# Interface changes in a minibinder against a DUF6711 family protein

The target is a DUF6711 family protein from Pumilibacteraceae, possibly a single domain of it: MDFFKVNGKKIKAPTELTVSPEILDKAERTVDGTMVVDIIGTKRKVDVSWEYLSKEDMTTLTKAIGGDKFAEITYHDNATGSLVTMTGRSEGLTYQPHYDWAKGKIMWKSVSVSFTER

The starting design is a helical minibinder of 94 residues: GSAESALVEILREFLRQNYFPEKEVKRFSDEVVLDLFEFIVEMMILSGNDEAVASVLEFLRSEGSLDEVIARMSPDARRRMERAIEELERRLRQ

Predicted starting complex, target first:
Amino acid sequence: MDFFKVNGKKIKAPTELTVSPEILDKAERTVDGTMVVDIIGTKRKVDVSWEYLSKEDMTTLTKAIGGDKFAEITYHDNATGSLVTMTGRSEGLTYQPHYDWAKGKIMWKSVSVSFTER
Amino acid sequence: GSAESALVEILREFLRQNYFPEKEVKRFSDEVVLDLFEFIVEMMILSGNDEAVASVLEFLRSEGSLDEVIARMSPDARRRMERAIEELERRLRQ
């Protein structure tokens, strides 16, 4: 369950990981207005989030993603119970700064990123 | 001193405008304000968020504080910020 890698680097286990299908299609309308859909393929989209990340954990994640178009991720797929490796394009990295008043610590909150299979 | 307090208040306003509610920002010590600013900007740079970095630079320049902020950053953060500025300026010449 608690497993996540990006480009061979172990990352803090996500709070939530969701795998969903992304259907690749080509849609056209005929002269009579009927929509014709041609299914080209199906790709996985993996949405990953962390409720909190330390500075160090966030730095590890960001460096592992890097600036490349594609990253290799390995995750535990709860639906199958197996480790899955996928090459995907990272998109939409978001984060919020957070101050923990009780501990006097600065950290990242509500961190999320998506990977769309190549 | 007084110049230092003015700088911190510029950064406190940046945090209020973009990241934290006013009640929380008022409670941050000057040290926390400086640490949060560095923390946020380092991540913008590390994540390659050029638009966000450009917005921060515009804010600091409009307040006349960019050089002083850079001088107060940790050595690693300063190097990253200086590289980010060079890269943005290089792209703008293109």

The target site combines a helix carrying Lys55, Met58, Thr59, Thr62 and Lys63 with strands carrying Tyr95, Pro97, Tyr99, Ile106 and Trp108, and a loop bearing Trp101. Binder helix 3 lies against both the helix and the strands, while residues preceding it meet target Pro97, Tyr99 and Trp101. All structures and binding effects here are computed, not measured.

Each step modifies the running best, initially the starting design. Residues belong to the binder unless identified as the target's.

## The aromatic patch and the middle of helix 3

With p.Glu24Gln/p.Phe28Val/p.Val32Ser in place, predicted binding is far weaker than for the running best. Originally, Glu24 in helix 2 hydrogen-bonds to target Trp101, loop residue Phe28 rests against target Tyr99 and Trp101, and Val32 in helix 3 meets the same tyrosine. Smaller side chains may leave this aromatic patch uncovered, but the variant cannot be placed reliably, so its contacts are unknown.

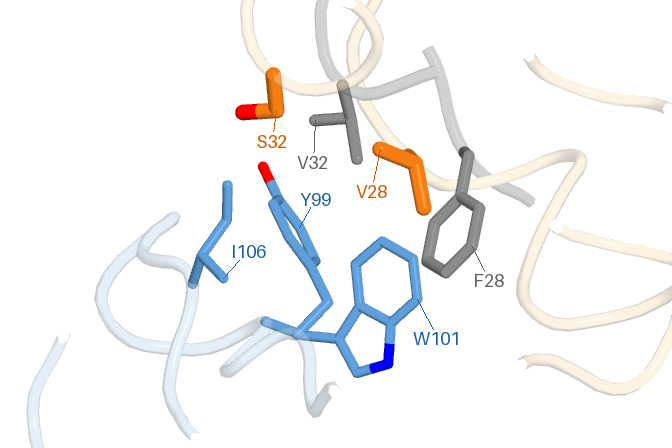
Changes p.Phe28Val/p.Val32Ser near target Tyr99, Trp101 and Ile106, with old side chains gray, new ones orange and target residues blue. Each close-up shows one of several predicted models, with close polar atoms joined by dashes; only those that persist from model to model count as bonds in the text.

Owing to p.Phe28Met/p.Phe39Trp, the modelled complex weakens greatly. Met28 keeps target Trp101 but loses Tyr99. In helix 3, Phe39 touches target Lys55, Ile106, Met107 and Trp108, and the larger tryptophan keeps all but Met107. Glu24 also loses its hold on target Trp101, suggesting that poorer coverage of the aromatic patch contributes.

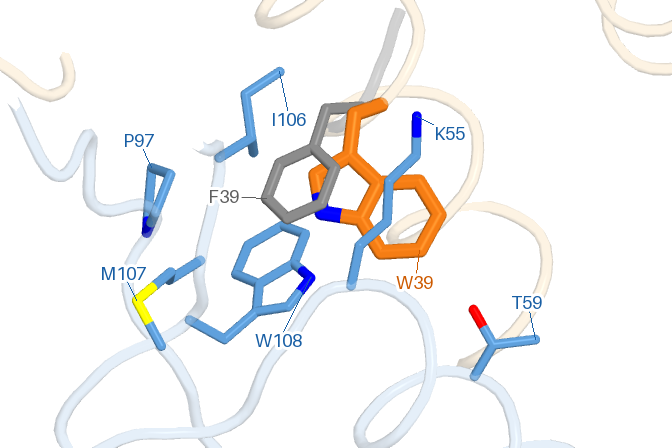
Change p.Phe39Trp beside target Lys55, Ile106, Met107 and Trp108.

Upon p.Phe39Ser/p.Met43Ile, the complex is predicted to form about as readily, and the changes are not kept. Ser39 trades the ring's broad packing for a hydrogen bond to target Lys55, which loses its salt bridge with Glu42. One turn along, Ile43 fills the same pocket as methionine, lined by target Met58, Thr62, Tyr95 and Trp108. A ring at position 39 thus appears dispensable.

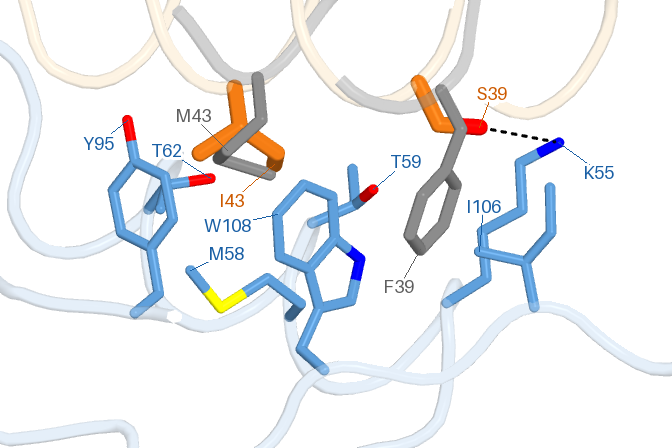
Changes p.Phe39Ser/p.Met43Ile with target Lys55, Met58, Thr62, Tyr95 and Trp108.

The p.Glu24Leu/p.Phe39Tyr/p.Glu42Trp variant is set against the running best, and its computed binding is far inferior. The changes remove the acidic groups that pair Glu24 with target Trp101 and Glu42 with target Lys55, while adding bulk to helix 3. Either effect could matter, but no dependable binding arrangement emerges to distinguish them.

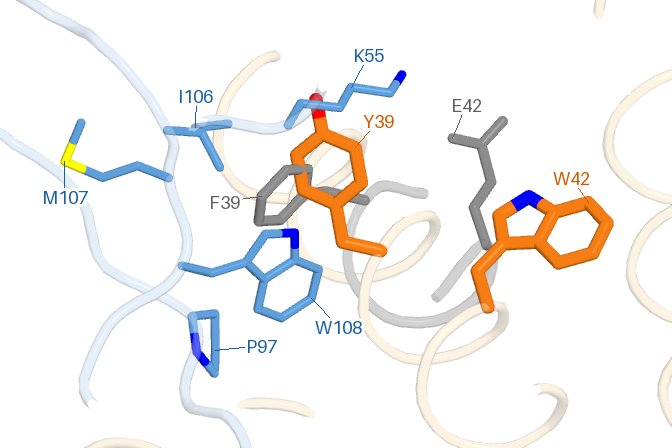
Changes p.Phe39Tyr/p.Glu42Trp laid onto the earlier design's pose, near target Lys55, Ile106 and Trp108.

## The loop at target Pro97 and its neighbours

With p.Phe20Tyr/p.Glu24Phe/p.Phe39Val in place, binding is expected to be much weaker than for the running best. Loop residue Phe20, originally against target Pro97, gains a hydroxyl. Phe24 cannot reproduce glutamate's hydrogen bond to target Trp101, and Val39 offers neither a broad ring nor a polar partner for target Lys55. The variant's placement is uncertain, so any explanation rests on chemistry alone.

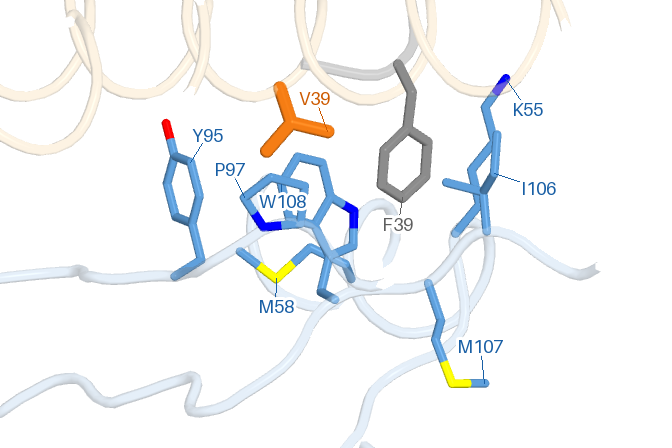
Change p.Phe39Val superimposed on the earlier design's pose, with target Lys55, Ile106, Met107 and Trp108.

Owing to p.Phe20Tyr/p.Glu42Phe, the predicted complex weakens sharply and has no reliable geometry. The ring facing target Pro97 becomes more polar, and position 42 loses the charge that pairs with target Lys55. Leaving that lysine without its polar partner is a plausible cost, although neither change is tested alone.

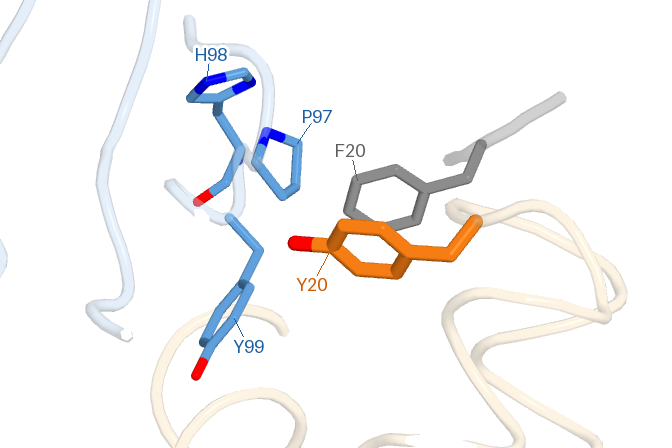
Change p.Phe20Tyr beside target Pro97, His98 and Tyr99.

Upon p.Phe20Leu/p.Glu24Leu, the complex is predicted to form far less readily. Leucine supplies neither the flat face that Phe20 presents to target Pro97 nor the acceptor that Glu24 offers to target Trp101. The new contacts cannot be assigned with confidence, but hydrophobicity alone seems insufficient for this pair of positions.

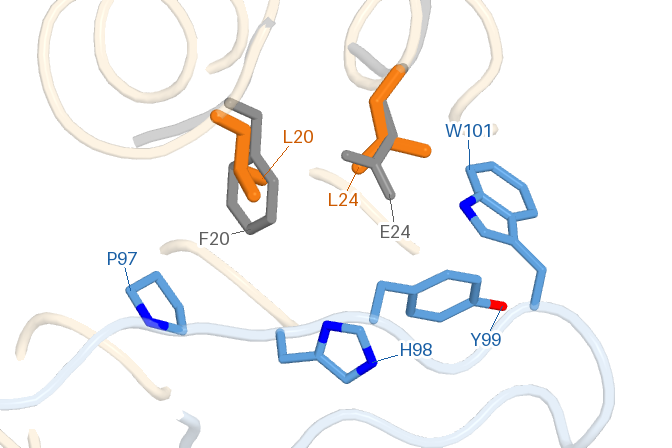
Changes p.Phe20Leu/p.Glu24Leu laid onto the earlier design's pose, near target Pro97, His98, Tyr99 and Trp101.

## Helix 3 and the loop that follows it

The p.Phe39Asp/p.Ser65Val variant is set against the running best, and its predicted binding is superior. Asp39 gives up target Met107 and Trp108, still touches Ile106, and takes over from Glu42 the salt bridge to target Lys55. Phe20, Leu36 and Ser47 gain packing against target His98, Tyr99 and Tyr95, respectively, while Leu46 loses target Thr59 and Thr62. Position 65 in helix 5 has no persistent target contact before or after, so the new charge pair is the likelier cause, though it is not isolated. Both changes are carried forward.

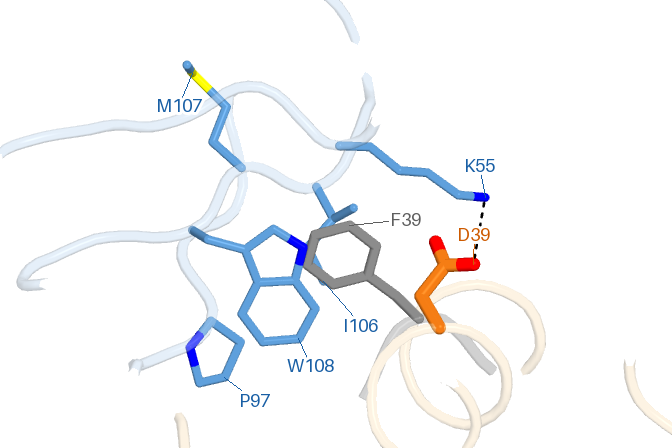
Change p.Phe39Asp with target Lys55, Ile106, Met107 and Trp108.

With p.Glu24Val/p.Val25Ala/p.Leu36Ser in place, modelled binding is weaker than for the new running best. Val24 loses the hydrogen bond to target Trp101 and only grazes the ring. Ser36 retains target Ile106 but not Tyr99, and position 25 in helix 2 stays off the interface. Ile40 replaces Asp39 against target Ile106, apparently without making up for the thinner aromatic contacts.

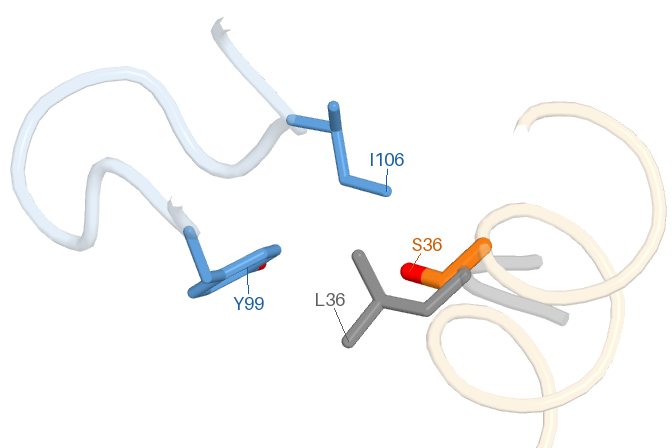
Change p.Leu36Ser beside target Tyr99 and Ile106.

After p.Asp39Ser/p.Met43Ile/p.Gly48Arg, the predicted complex holds about as well as before, and the running best stands. Ser39 hydrogen-bonds to target Lys55, while Asp35 takes up the salt bridge. Ile43 keeps the pocket contacts, and Arg48, in the loop after helix 3, newly reaches target Gly67. These gains may offset the separation of Ser47 from target Tyr95 and of Leu36 from target Tyr99.

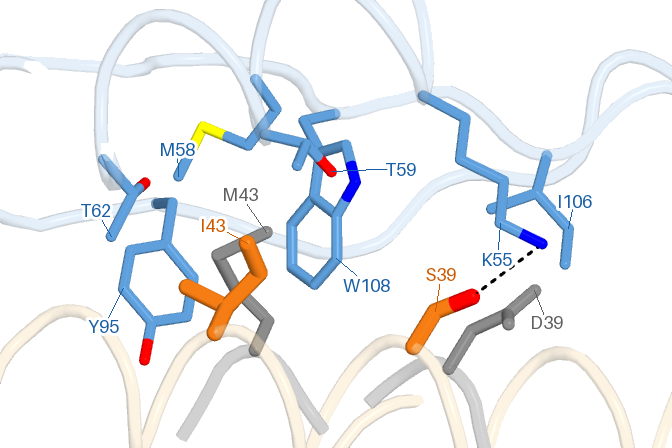
Changes p.Asp39Ser/p.Met43Ile with target Lys55, Met58, Thr62, Tyr95 and Trp108.

Upon p.Val32Gln/p.Met43Ile, the complex is expected to form less readily. Gln32 keeps valine's contact with target Tyr99 and adds a hydrogen bond. However, Ile43 loses target Thr62 and the backbone hydrogen bond to target Tyr95, and Ser47 also releases that tyrosine. The shorter, branched isoleucine may be an imperfect pocket residue whose cost depends on the accompanying changes.

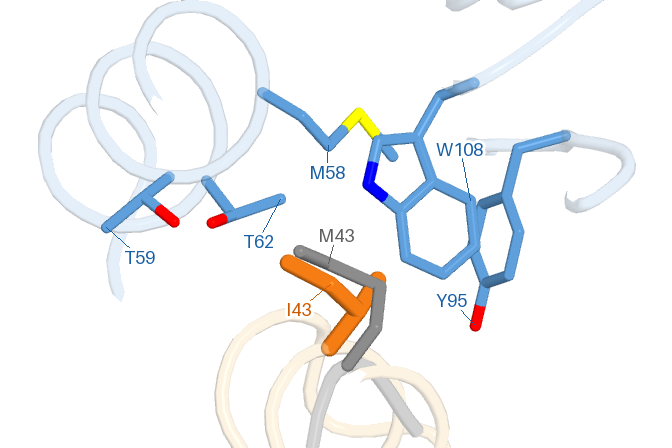
Change p.Met43Ile among target Met58, Thr59, Thr62, Tyr95 and Trp108.

The p.Leu36Met/p.Glu42Asp/p.Gly48Tyr variant is compared with the running best, and its computed binding is superior. Met36 spans target Tyr99 and Ile106 as leucine does, and position 42 makes no lasting contact with either acid. Where glycine has no steady contact, Tyr48 lies against target Gly66 and Gly67, whose lack of side chains lets a flat ring approach the backbone. Leu46 gains target Lys63, while Phe20 loses target His98. The added loop contact plausibly helps, but the changes are tested, and carried forward, together.

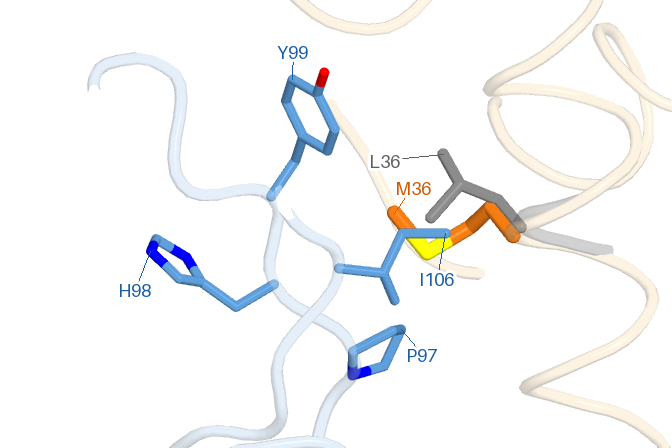
Change p.Leu36Met near target Pro97, His98, Tyr99 and Ile106.

## The pocket at target Tyr95 and the adjoining strands

With p.Glu24Thr/p.Met36Thr/p.Met43Ile in place, predicted binding is weaker than for the updated running best. Thr24 scarcely reaches target Trp101 and makes no hydrogen bond to it, and Thr36 keeps target Ile106 but loses Tyr99. Ile43 again loses target Thr62, and the hydrogen bonds from positions 43 and 47 to target Tyr95 disappear. Shortened side chains appear to loosen several parts of the interface at once.

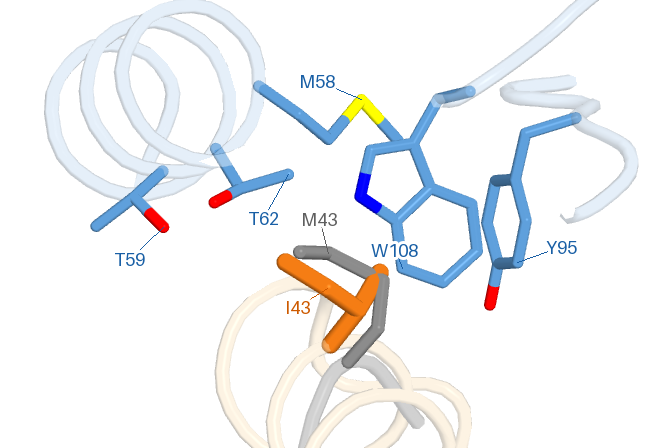
Change p.Met43Ile with target Met58, Thr62, Tyr95 and Trp108.

Owing to p.Arg27Met/p.Met43Tyr/p.Leu46Glu, the modelled complex weakens greatly. Met27 in helix 2 preserves arginine's contact with target Trp101, and position 46 shifts from target Lys63 to Thr62. Tyr43 keeps the pocket contacts and hydrogen-bonds to target Thr59. Yet Ile40 replaces positions 43 and 47 in hydrogen bonding to target Tyr95, Met36 moves from target Tyr99 to Pro97, and Glu24 loses packing against target Trp101. The bulky ring may be displacing helix 3.

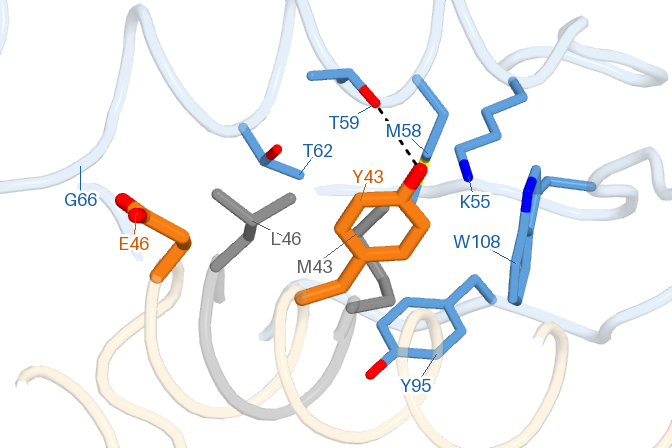
Changes p.Met43Tyr/p.Leu46Glu near target Met58, Thr59, Thr62 and Tyr95.

Upon p.Tyr19Thr/p.Phe20Tyr/p.Arg27Gln, the complex is predicted to form less readily. Thr19 in helix 1 and Tyr20 both retain target Pro97, and Gln27 retains target Trp101. Tyr20 even adds hydrogen bonds to the backbone of target Pro97, His98 and Tyr99. The contacts do not explain this decline.

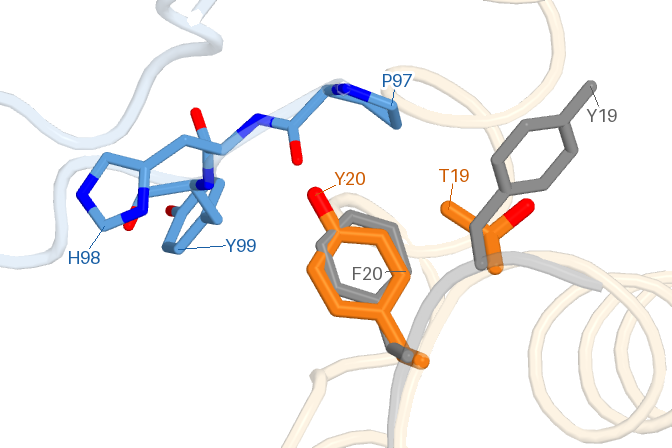
Changes p.Tyr19Thr/p.Phe20Tyr beside target Pro97, His98 and Tyr99.

The p.Asp35Met/p.Met43Tyr variant is set against the running best, and its predicted binding is far inferior. Met35 settles against target Ile106, which aspartate only brushes, and Tyr43 again bonds to target Thr59. Once more, Met36 exchanges target Tyr99 for Pro97, and Ser47 loses target Tyr95 as Ile40 bonds to it. The same rearrangement with different companion changes points toward Tyr43 as its source.

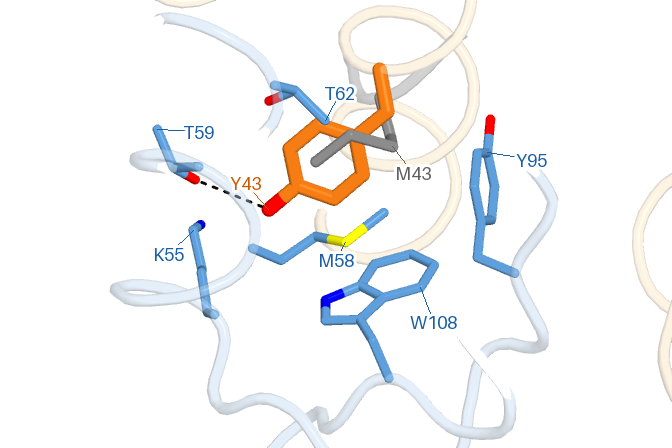
Change p.Met43Tyr among target Met58, Thr59, Thr62, Tyr95 and Trp108.

With p.Phe28Met/p.Met36Thr/p.Ser47Ala in place, computed binding is weaker than for the running best. Met28 still meets target Tyr99 and Trp101, but Thr36 makes only glancing contact with target Tyr99 and Ile106. Ala47 touches target Tyr95 without serine's hydrogen bond, and Met43 loses its backbone bond there too. Glu24 releases target Trp101, as in the earlier Met28 variant, suggesting that Phe28 helps support that pairing.

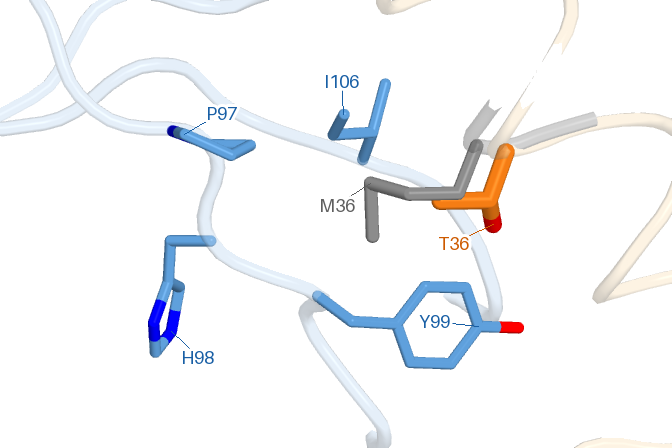
Change p.Met36Thr near target Pro97, His98, Tyr99 and Ile106.

Owing to p.Arg27Gln/p.Met43Phe/p.Arg80Asn, the predicted complex weakens sharply. Gln27 keeps target Trp101, and Asn80 in helix 6 removes a positive charge near target Lys63, which should relieve repulsion. Phe43 adds target Thr59 to the pocket contacts but is accompanied by the shift seen with tyrosine: Met36 leaves target Tyr99 for Pro97, and Ser47 loses its bond to target Tyr95. Ring bulk therefore seems a likelier problem than the hydroxyl.

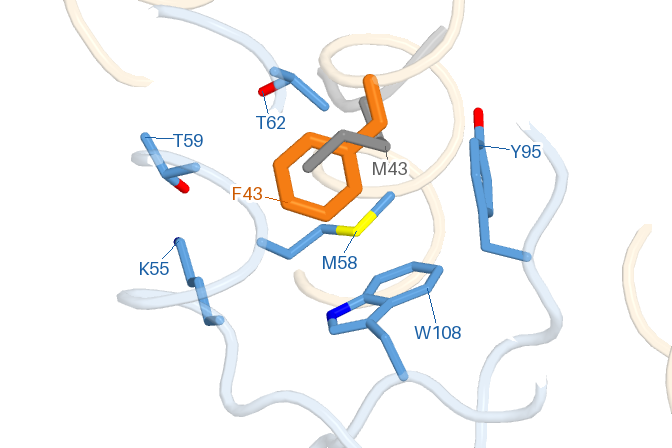
Change p.Met43Phe among target Met58, Thr59, Thr62, Tyr95 and Trp108.

## The interface as a whole

The best design overall carries p.Leu36Met/p.Phe39Asp/p.Glu42Asp/p.Gly48Tyr/p.Ser65Val. Its interface is modelled with confidence, and its predicted binding exceeds that of the starting design.

Its sequence is: GSAESALVEILREFLRQNYFPEKEVKRFSDEVVLDMFEDIVDMMILSYNDEAVASVLEFLRSEGVLDEVIARMSPDARRRMERAIEELERRLRQ

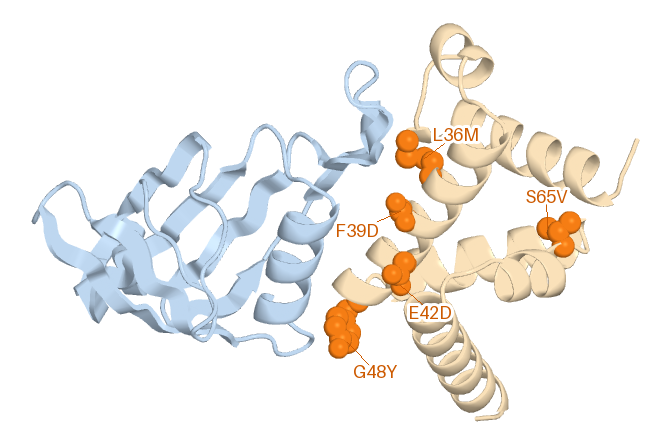
The final complex, with the target pale blue, the binder pale orange and side chains that differ from the start as orange spheres.

The predictions favor a flexible, nonpolar methionine at position 43, in the pocket formed by target Met58, Thr62, Tyr95 and Trp108, with Ser47 hydrogen-bonding to that tyrosine. On one side they favor a small polar partner for target Lys55, with aspartate at 39 retained and serine tolerated. On the other they favor Tyr48 against target Gly66 and Gly67. Along the strands, they favor leucine or methionine at 36, Phe28 and Val32 over the aromatic patch, Glu24 bonded to target Trp101, and Tyr19, Phe20 and Ile40 around target Pro97.

Because every step combines changes, these preferences are inferences. The predictions argue against aromatic rings at 43, short polar side chains at 36, bulky aromatics at 42, and replacement of Phe20, Glu24 or Phe28. They favor extending the interface while preserving the contacts with target Tyr95, Tyr99 and Trp101, over gaining a new hydrogen bond at their expense.